# Side-chain swaps in a minibinder for a PspA/IM30 family protein

The target is a PspA/IM30 family protein from a Deltaproteobacteria bacterium.

Target sequence: MNDLTLGAAAAALDAELKRFDQIAELLSRLKLDSEKNLDRAARAVQEAAQSEEKVVAAVRDLVAAVARARERQEGQARSVAERAREVGTRRQELQTIVGSFAELGVEASAINLILKEGGNLGEAAERMEKIAGSAKTLRDDAENRDFAEAARQAESPRQQMLSARNKLKLVERKRENE

Starting binder: DEDEEEVISIIINNIAKDFGKPFFKLFIRFNDDEDGEELLELIEEGEEDVDDLFEKMLEKFEEKLKKEKEEEKDEEEK

The predicted pose of the binder on its target:
């Protein structure tokens, strides 16, 4: 089994074609006017037949080399396509996680409106606790999906929210005692 | 007492920014959005009340994500 590279198979065919052309040129120039020249022509015809068989074999080898190259490229293309789908899926998962954290940021900002308008401090403290709980759930989800950096980025704001809630409860108690 | 509420308000604003930063960074990288970089700088500097801006940006991102999901469904059905 001769597994030629594409380049080697093409070079082999070119060489066989050139050999056939040389035999055909010789035959075309022979004068068929003597027994000697008729013998030379007969031998050239025989050599042309053998050369043609080698051309056919070289064509077959080239076709096989092209088929092997095509199969290899199709396999590589499938591998790239599969990896591209994995990249797309992982990017969407990360976008969903960090988008959910950003929604907690919106909820946190809304608490400032309650505080600015002199609203119910108990409600604000409840929202702070809810946001911290949601952040813990999202942190754990991010960790479980192997987005450790996203999970780490959520821990400090989660802890600060609980601390701010505790401070707000102290402010609430002071107002009730006045 | 009002000083304590102001300190708490500042802390909450910083917490909101910390929750949102990873999303804004990802959005900017995903879209090469120059306007998004300016918005991120405003949020990080803490010089603006981010209530309206933050909500507008999240709404835009959610609309874009929903649109991309619907486009993926349509492509798969073809």
């Amino acid at each position: 089994m001769n597994d030629l590279t594409l380049g080697a198979a093409a070079a082999a065919l070119d060489a066989e074609l050139k050999r056939f052309d040389q035999i055909a040129e010789l035959l075309s120039r022979l004068k068929l006017d003597s027994e000697k020249n008729l013998d030379r022509a007969a031998r050239a015809v025989q050599e042309a037949a053998q050369s043609e068989e080698k051309v056919v074999a070289a064509v077959r080898d080239l076709v096989a080399a092209v088929a092997r190259a095509r199969e290899r490229q199709e396999g590589q293309a499938r591998s790239v396509a599969e990896r591209a789908r994995e990249v797309g899926t992982r990017r969407q998962e990360l976008q969903t996680i960090v988008g959910s954290f950003a929604e907690l940021g919106v909820e946190a900002s809304a608490i400032n409106l309650i505080l600015k308008e002199g609203g119910n401090l108990g409600e604000a403290a409840e929202r702070m606790e809810k946001i911290a709980g949601s952040a813990k759930t999202l942190r754990d989800d991010a960790e479980n999906r192997d987005f450790a950096e996203a999970a780490r980025q959520a821990e400090s704001p989660r802890q600060q929210m609980l601390s701010a809630r505790n401070k707000l409860k102290l402010v609430e108690r002071k107002r009730e005692n006045e | 007492d009002e000083d304590e509420e102001e300190v708490i308000s500042i802390i909450i604003n910083n917490i909101a920014k910390d929750f949102g930063k990873p999303f804004f960074k990802l959005f900017i990288r995903f879209n090469d959005d120059e306007d998004g970089e300016e918005l991120l700088e405003l949020i990080e500097e803490g010089e603006e009340d981010v209530d309206d801006l933050f909500e507008k940006m999240l709404e835009k991102f959610e609309e874009k994500l929903k649109k991309e999901k619907e486009e993926e469904k349509d492509e798969e059905e073809k």

Every structure and binding outcome here is computed rather than measured.

## Design 1

Q: Could you tell me whether swapping the binder's phenylalanine 23 to histidine tends to improve or spoil binding?

A: It is predicted to spoil it. Phe23, in the first helix, rests against the target's Val98, Gly99 and Ala102, and the variant cannot be placed reliably. Histidine is probably too polar for this patch.

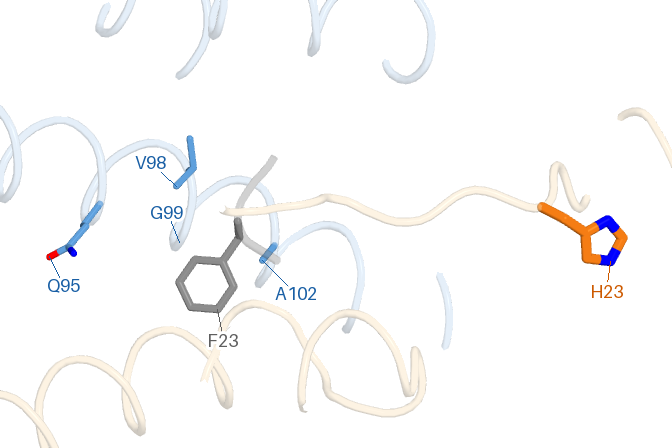
Phenylalanine 23 (old, gray) to histidine (new, orange), overlaid on the earlier pose, with target Val98, Gly99 and Ala102 in blue. Only one of the repeated predictions is pictured each time, with dashes for its possible hydrogen bonds; the description keeps to bonds found in a majority of the models.

## Design 2

Q: What happens when the binder carries asparagine 13 to glutamate?

A: Predicted binding stays about level, so the swap is dropped. Asn13 only grazes the target's Asn112, and glutamate just brushes that residue and Ser109. Such slight contact may explain why the added charge matters little.

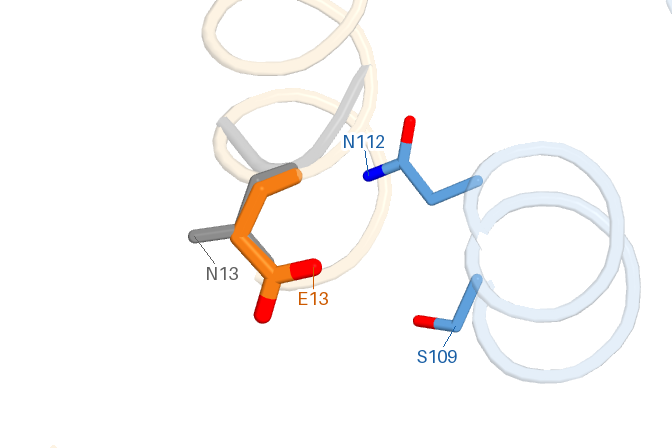
Asparagine 13 to glutamate, beside target Ser109 and Asn112.

## Design 3

Q: Tell me what isoleucine 15 to tyrosine does to affinity.

A: It lowers predicted affinity. The binder's Ile15 nestles against the target's Pro157, Gln160 and Met161, whereas tyrosine yields no dependable pose. The aromatic ring may be too bulky here.

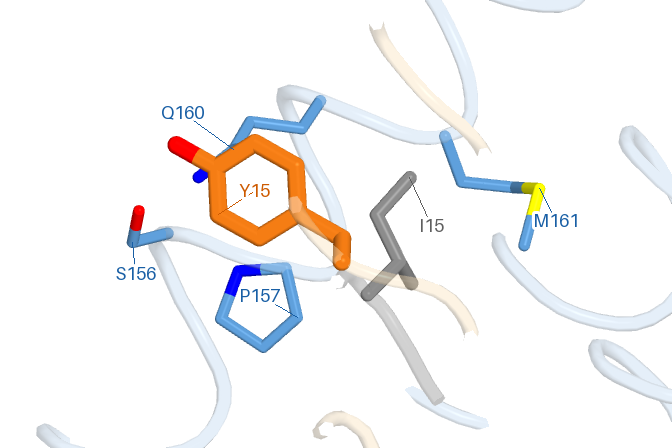
Isoleucine 15 to tyrosine, overlaid on the earlier pose near target Pro157, Gln160 and Met161.

## Design 4

Q: Do glutamate 5 to glutamine and isoleucine 8 to tyrosine together improve or spoil binding?

A: They are predicted to spoil it. The binder's Glu5 forms a salt bridge with target Arg175, and its Ile8 lies against target Lys167 and Leu168. The variant's placement is uncertain, and either swap could be responsible.

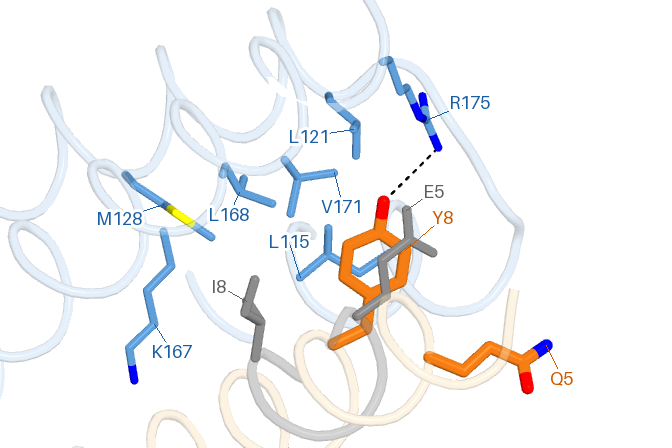
Glutamate 5 to glutamine and isoleucine 8 to tyrosine, near target Lys167, Leu168 and Arg175.

## Design 5

Q: What happens to binding with aspartate 18 to asparagine?

A: Predicted binding deteriorates. The binder's Asp18 leans on target Pro157, and the asparagine variant finds no convincing pose. That contact does not explain why a neutral side chain of similar size fares worse.

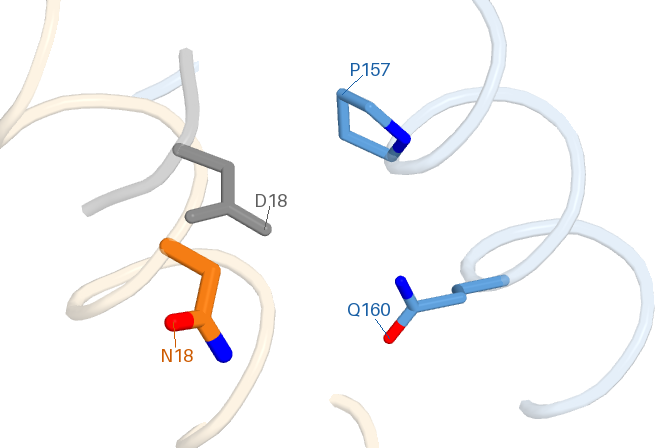
Aspartate 18 to asparagine, overlaid on the earlier pose beside target Pro157 and Gln160.

## Design 6

Q: What does glutamate 5 to aspartate do to affinity?

A: It lowers computed affinity. The binder's Glu5 pairs with target Arg175, but with aspartate the complex is not modelled confidently. The charge is unchanged, so shorter reach may be the problem.

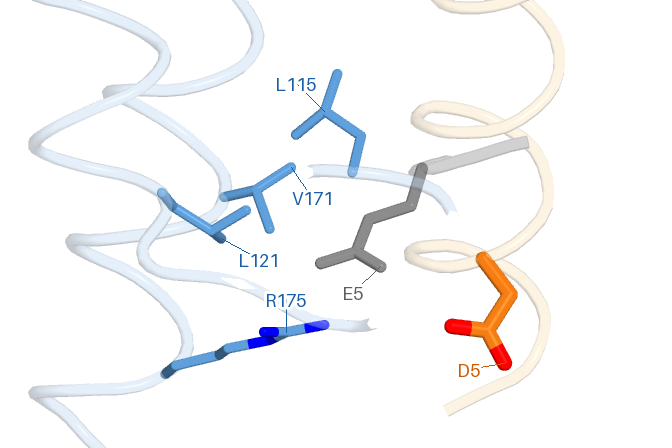
Glutamate 5 to aspartate, near target Leu121, Val171 and Arg175.

## Design 7

Q: Would you expect aspartate 18 to glutamine to improve or spoil binding?

A: It is predicted to improve it, making this the best design so far. The binder's Gln18 keeps the contact with target Pro157 and adds a hydrogen bond to Gln160. Since asparagine fares worse, glutamine's extra length probably matters. Elsewhere, binder Phe54 gains contact with target Ala102, while binder Ser9 loses a backbone hydrogen bond to target Asn112.

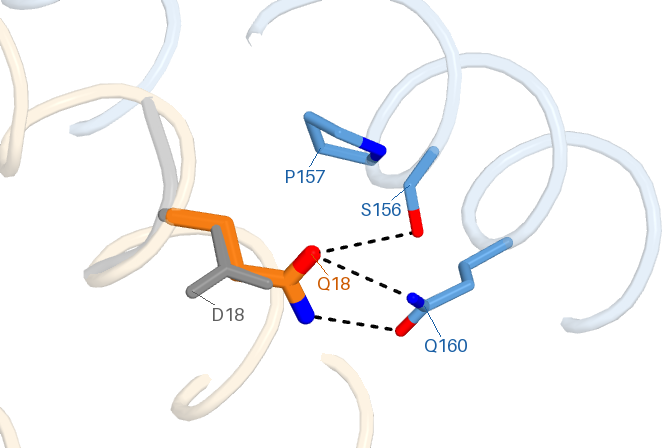
Aspartate 18 to glutamine, beside target Ser156, Pro157 and Gln160.

## Design 8

Q: With Gln18 carried forward, what happens with isoleucine 8 to leucine?

A: Predicted binding stays about level, and Ile8 remains. Leucine preserves the packing against the target's Lys167 and Leu168 and also reaches Ala164. Either branched, oily side chain seems to fit.

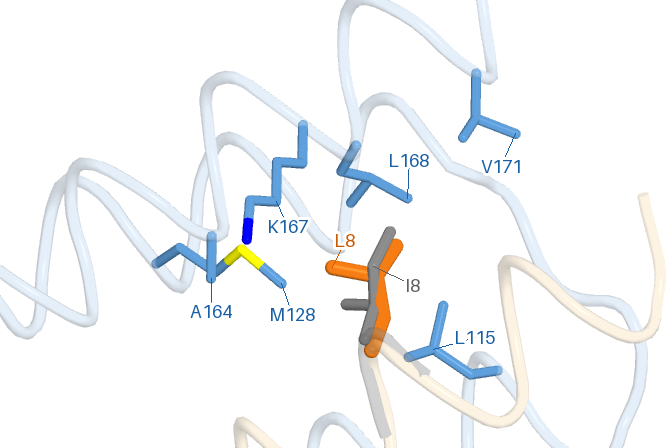
Isoleucine 8 to leucine, near target Ala164, Lys167 and Leu168.

## Design 9

Q: Tell me what proline 22 to alanine plus leucine 26 to asparagine does to affinity.

A: The pair raises predicted affinity, and both swaps join the best design so far. Binder position 22 shifts from the target's Val98 to Phe101 while still touching Gln153. Position 26 trades packing on target Leu94 and Val98 for a hydrogen bond to Gln153. The binder's Arg29 also gains a salt bridge with target Glu149. Removing proline may steady the helix, and asparagine suits a polar partner, but neither swap can be credited alone.

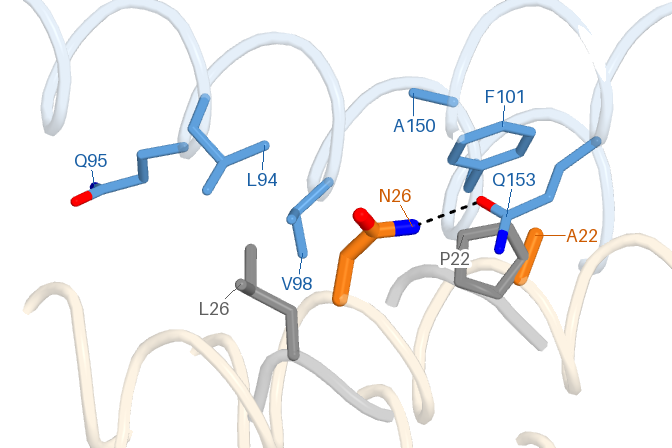
Proline 22 to alanine and leucine 26 to asparagine, near target Leu94, Val98, Phe101 and Gln153.

## Design 10

Q: Do glutamine 18 to leucine and phenylalanine 19 to valine improve or spoil binding?

A: They are predicted to spoil it badly, and no trustworthy pose emerges. Leucine cannot form binder Gln18's hydrogen bond to target Gln160. Binder Phe19 fills a hydrophobic pocket lined by the target's Phe101, Leu104, Gly105, Ile131, Ala135 and Pro157, which valine would probably underfill. Each swap's share of the loss is unknown.

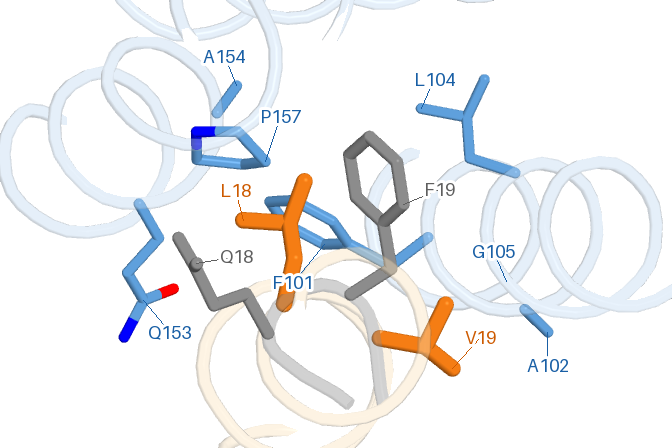
Glutamine 18 to leucine and phenylalanine 19 to valine, overlaid on the earlier pose near target Phe101, Leu104 and Pro157.

## Design 11

Q: What happens when the binder carries glutamate 4 to aspartate and phenylalanine 54 to aspartate?

A: Predicted binding stays about level, so neither is kept. Asp4 retains glutamate's contact with target Val171 and salt bridge with Lys174. In the binder's third helix, Phe54 lies against target Gly105 and Ser109, whereas Asp54 touches Val106 and hydrogen-bonds to Ser109. That bond may offset losing the ring.

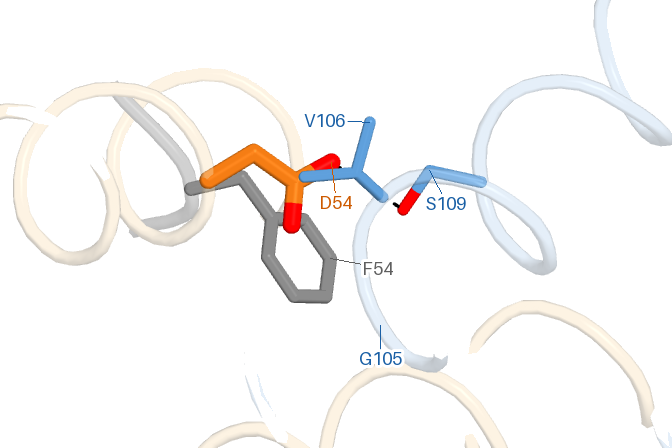
Phenylalanine 54 to aspartate, beside target Gly105, Val106 and Ser109.

## Design 12

Q: What do aspartate 1 to serine and glutamate 5 to arginine do to affinity?

A: They leave predicted affinity about unchanged, and both are dropped. At the binder's tip, Ser1 removes a like-charge pairing with target Glu178 and skims Val171. Arg5 replaces the salt bridge to target Arg175 with a like-charge approach, but settles against Leu121. Gains and losses may cancel, and the bridge appears dispensable in this combination.

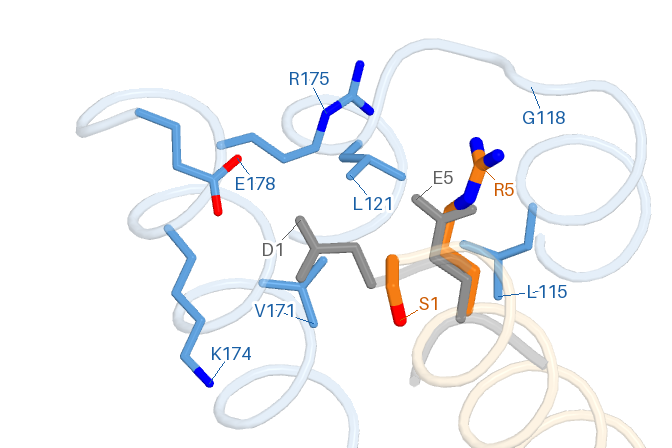
Aspartate 1 to serine and glutamate 5 to arginine, near target Leu121, Arg175 and Glu178.

## Design 13

Q: Do glutamate 5 to aspartate and isoleucine 15 to phenylalanine improve or spoil binding?

A: They are predicted to spoil it severely. The swaps replace the binder's partners for target Arg175 and for Pro157, Gln160 and Met161, and the pose becomes unreliable. Asp5 is already unfavorable alone in design 6. Phenylalanine may crowd its site, as tyrosine seems to, but its effect is not isolated.

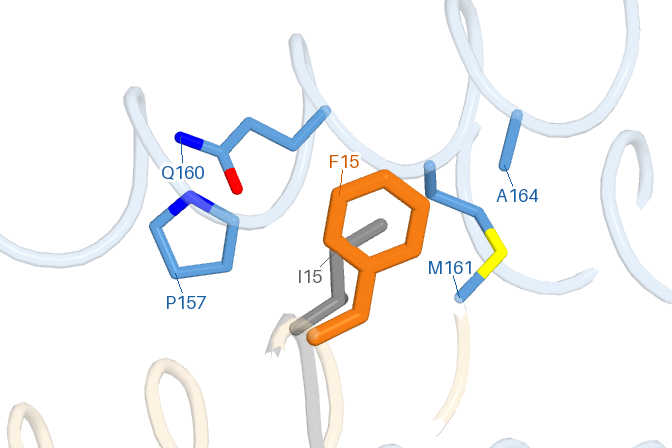
Isoleucine 15 to phenylalanine, near target Pro157, Gln160 and Met161.

## Design 14

Q: What happens to binding with lysine 25 to isoleucine?

A: Predicted binding holds roughly steady, and Lys25 stays. This binder lysine only skims target Gln153, and isoleucine merely brushes Glu149 and Gln153. These polar neighbors probably offer an oily side chain little.

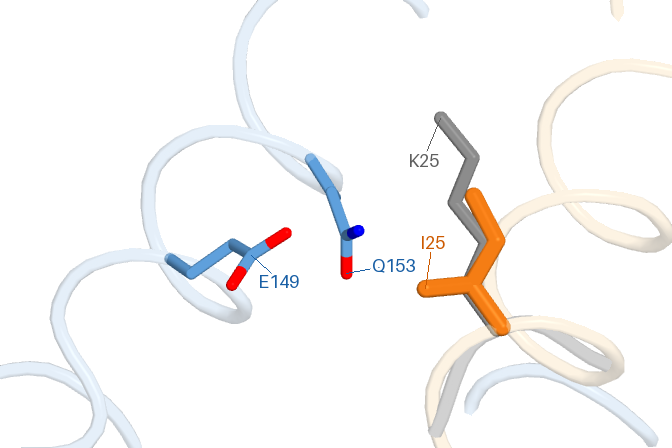
Lysine 25 to isoleucine, beside target Glu149 and Gln153.

## Design 15

Q: Tell me what phenylalanine 23 to histidine does to affinity alongside Gln18, Ala22 and Asn26.

A: It lowers predicted affinity sharply. The binder's Phe23 covers target Val98 and Ala102, and histidine again leaves the pose unresolved. The neighboring swaps do not seem to relieve this patch's preference for a nonpolar partner.

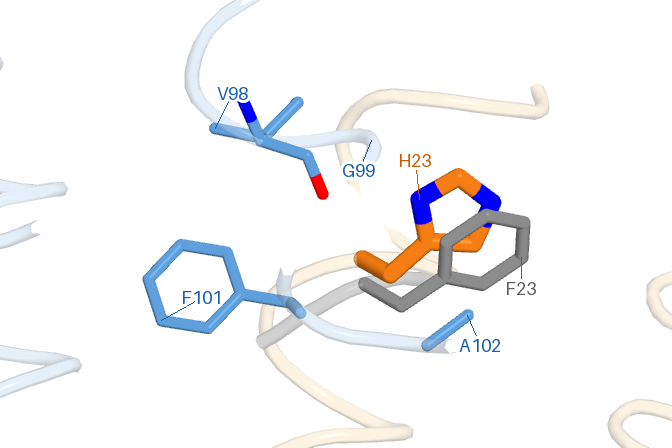
Phenylalanine 23 to histidine, near target Val98, Phe101 and Ala102.

## Design 16

Q: Could you tell me whether glycine 20 to lysine improves or spoils binding?

A: It is predicted to improve it greatly, and the swap is kept. The binder's Gly20 has no lasting target contact, whereas lysine lies across target Gly105 and hydrogen-bonds to Ser109. Its long chain probably fills unused space, and replacing glycine may also firm up the helix. Binder Phe23 gains contact with target Phe101 and binder Lys25 forms a salt bridge with target Glu149, although binder Ile12, Phe54 and Met57 lose some packing.

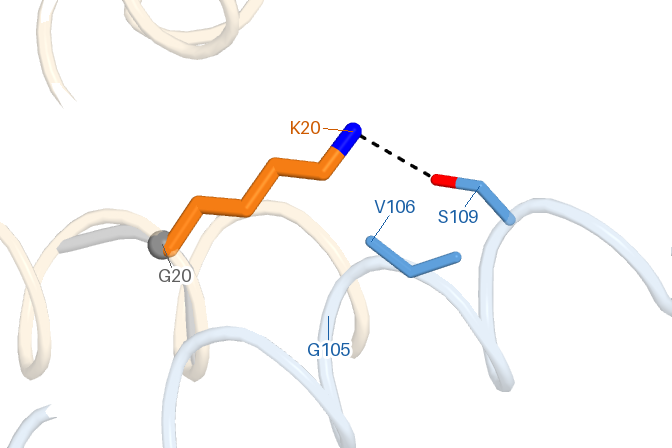
Glycine 20 to lysine, beside target Gly105, Val106 and Ser109.

## The best design overall

Design 16 is predicted to bind far better than the start. It carries aspartate 18 to glutamine, glycine 20 to lysine, proline 22 to alanine and leucine 26 to asparagine.

Final binder: DEDEEEVISIIINNIAKQFKKAFFKNFIRFNDDEDGEELLELIEEGEEDVDDLFEKMLEKFEEKLKKEKEEEKDEEEK

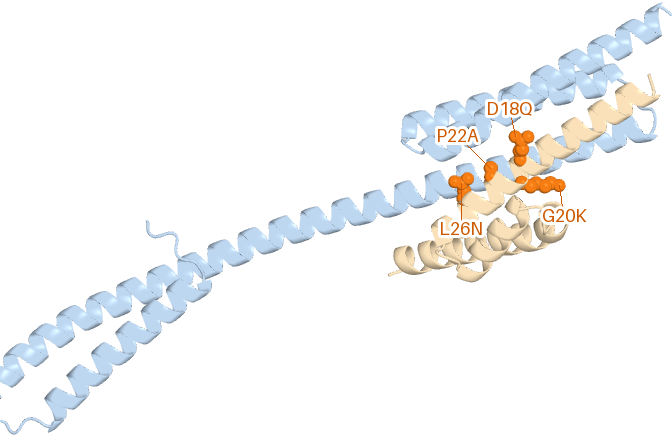
The final complex, with the target pale blue, the binder pale orange and side chains differing from the start as orange spheres.

## What this target wants

The predictions favor a first binder helix with a hydrophobic face: isoleucine or leucine at 8, isoleucine at 12 and 15, Phe19 in the pocket by target Phe101, and Phe23 over target Val98 and Ala102. Around that face, they favor polar side chains with enough reach: Gln18 to target Gln160 and Lys20 to target Ser109. Ala22 and Asn26 are favored as a pair beside target Gln153. Binder positions 13 and 25 tolerate the swaps tried, as do 4 and 54 together.

The models argue against histidine at 23, tyrosine at 15, asparagine at 18 and aspartate at 5. They also disfavor Gln5 with Tyr8, Leu18 with Val19, and Asp5 with Phe15, though only as tested pairs.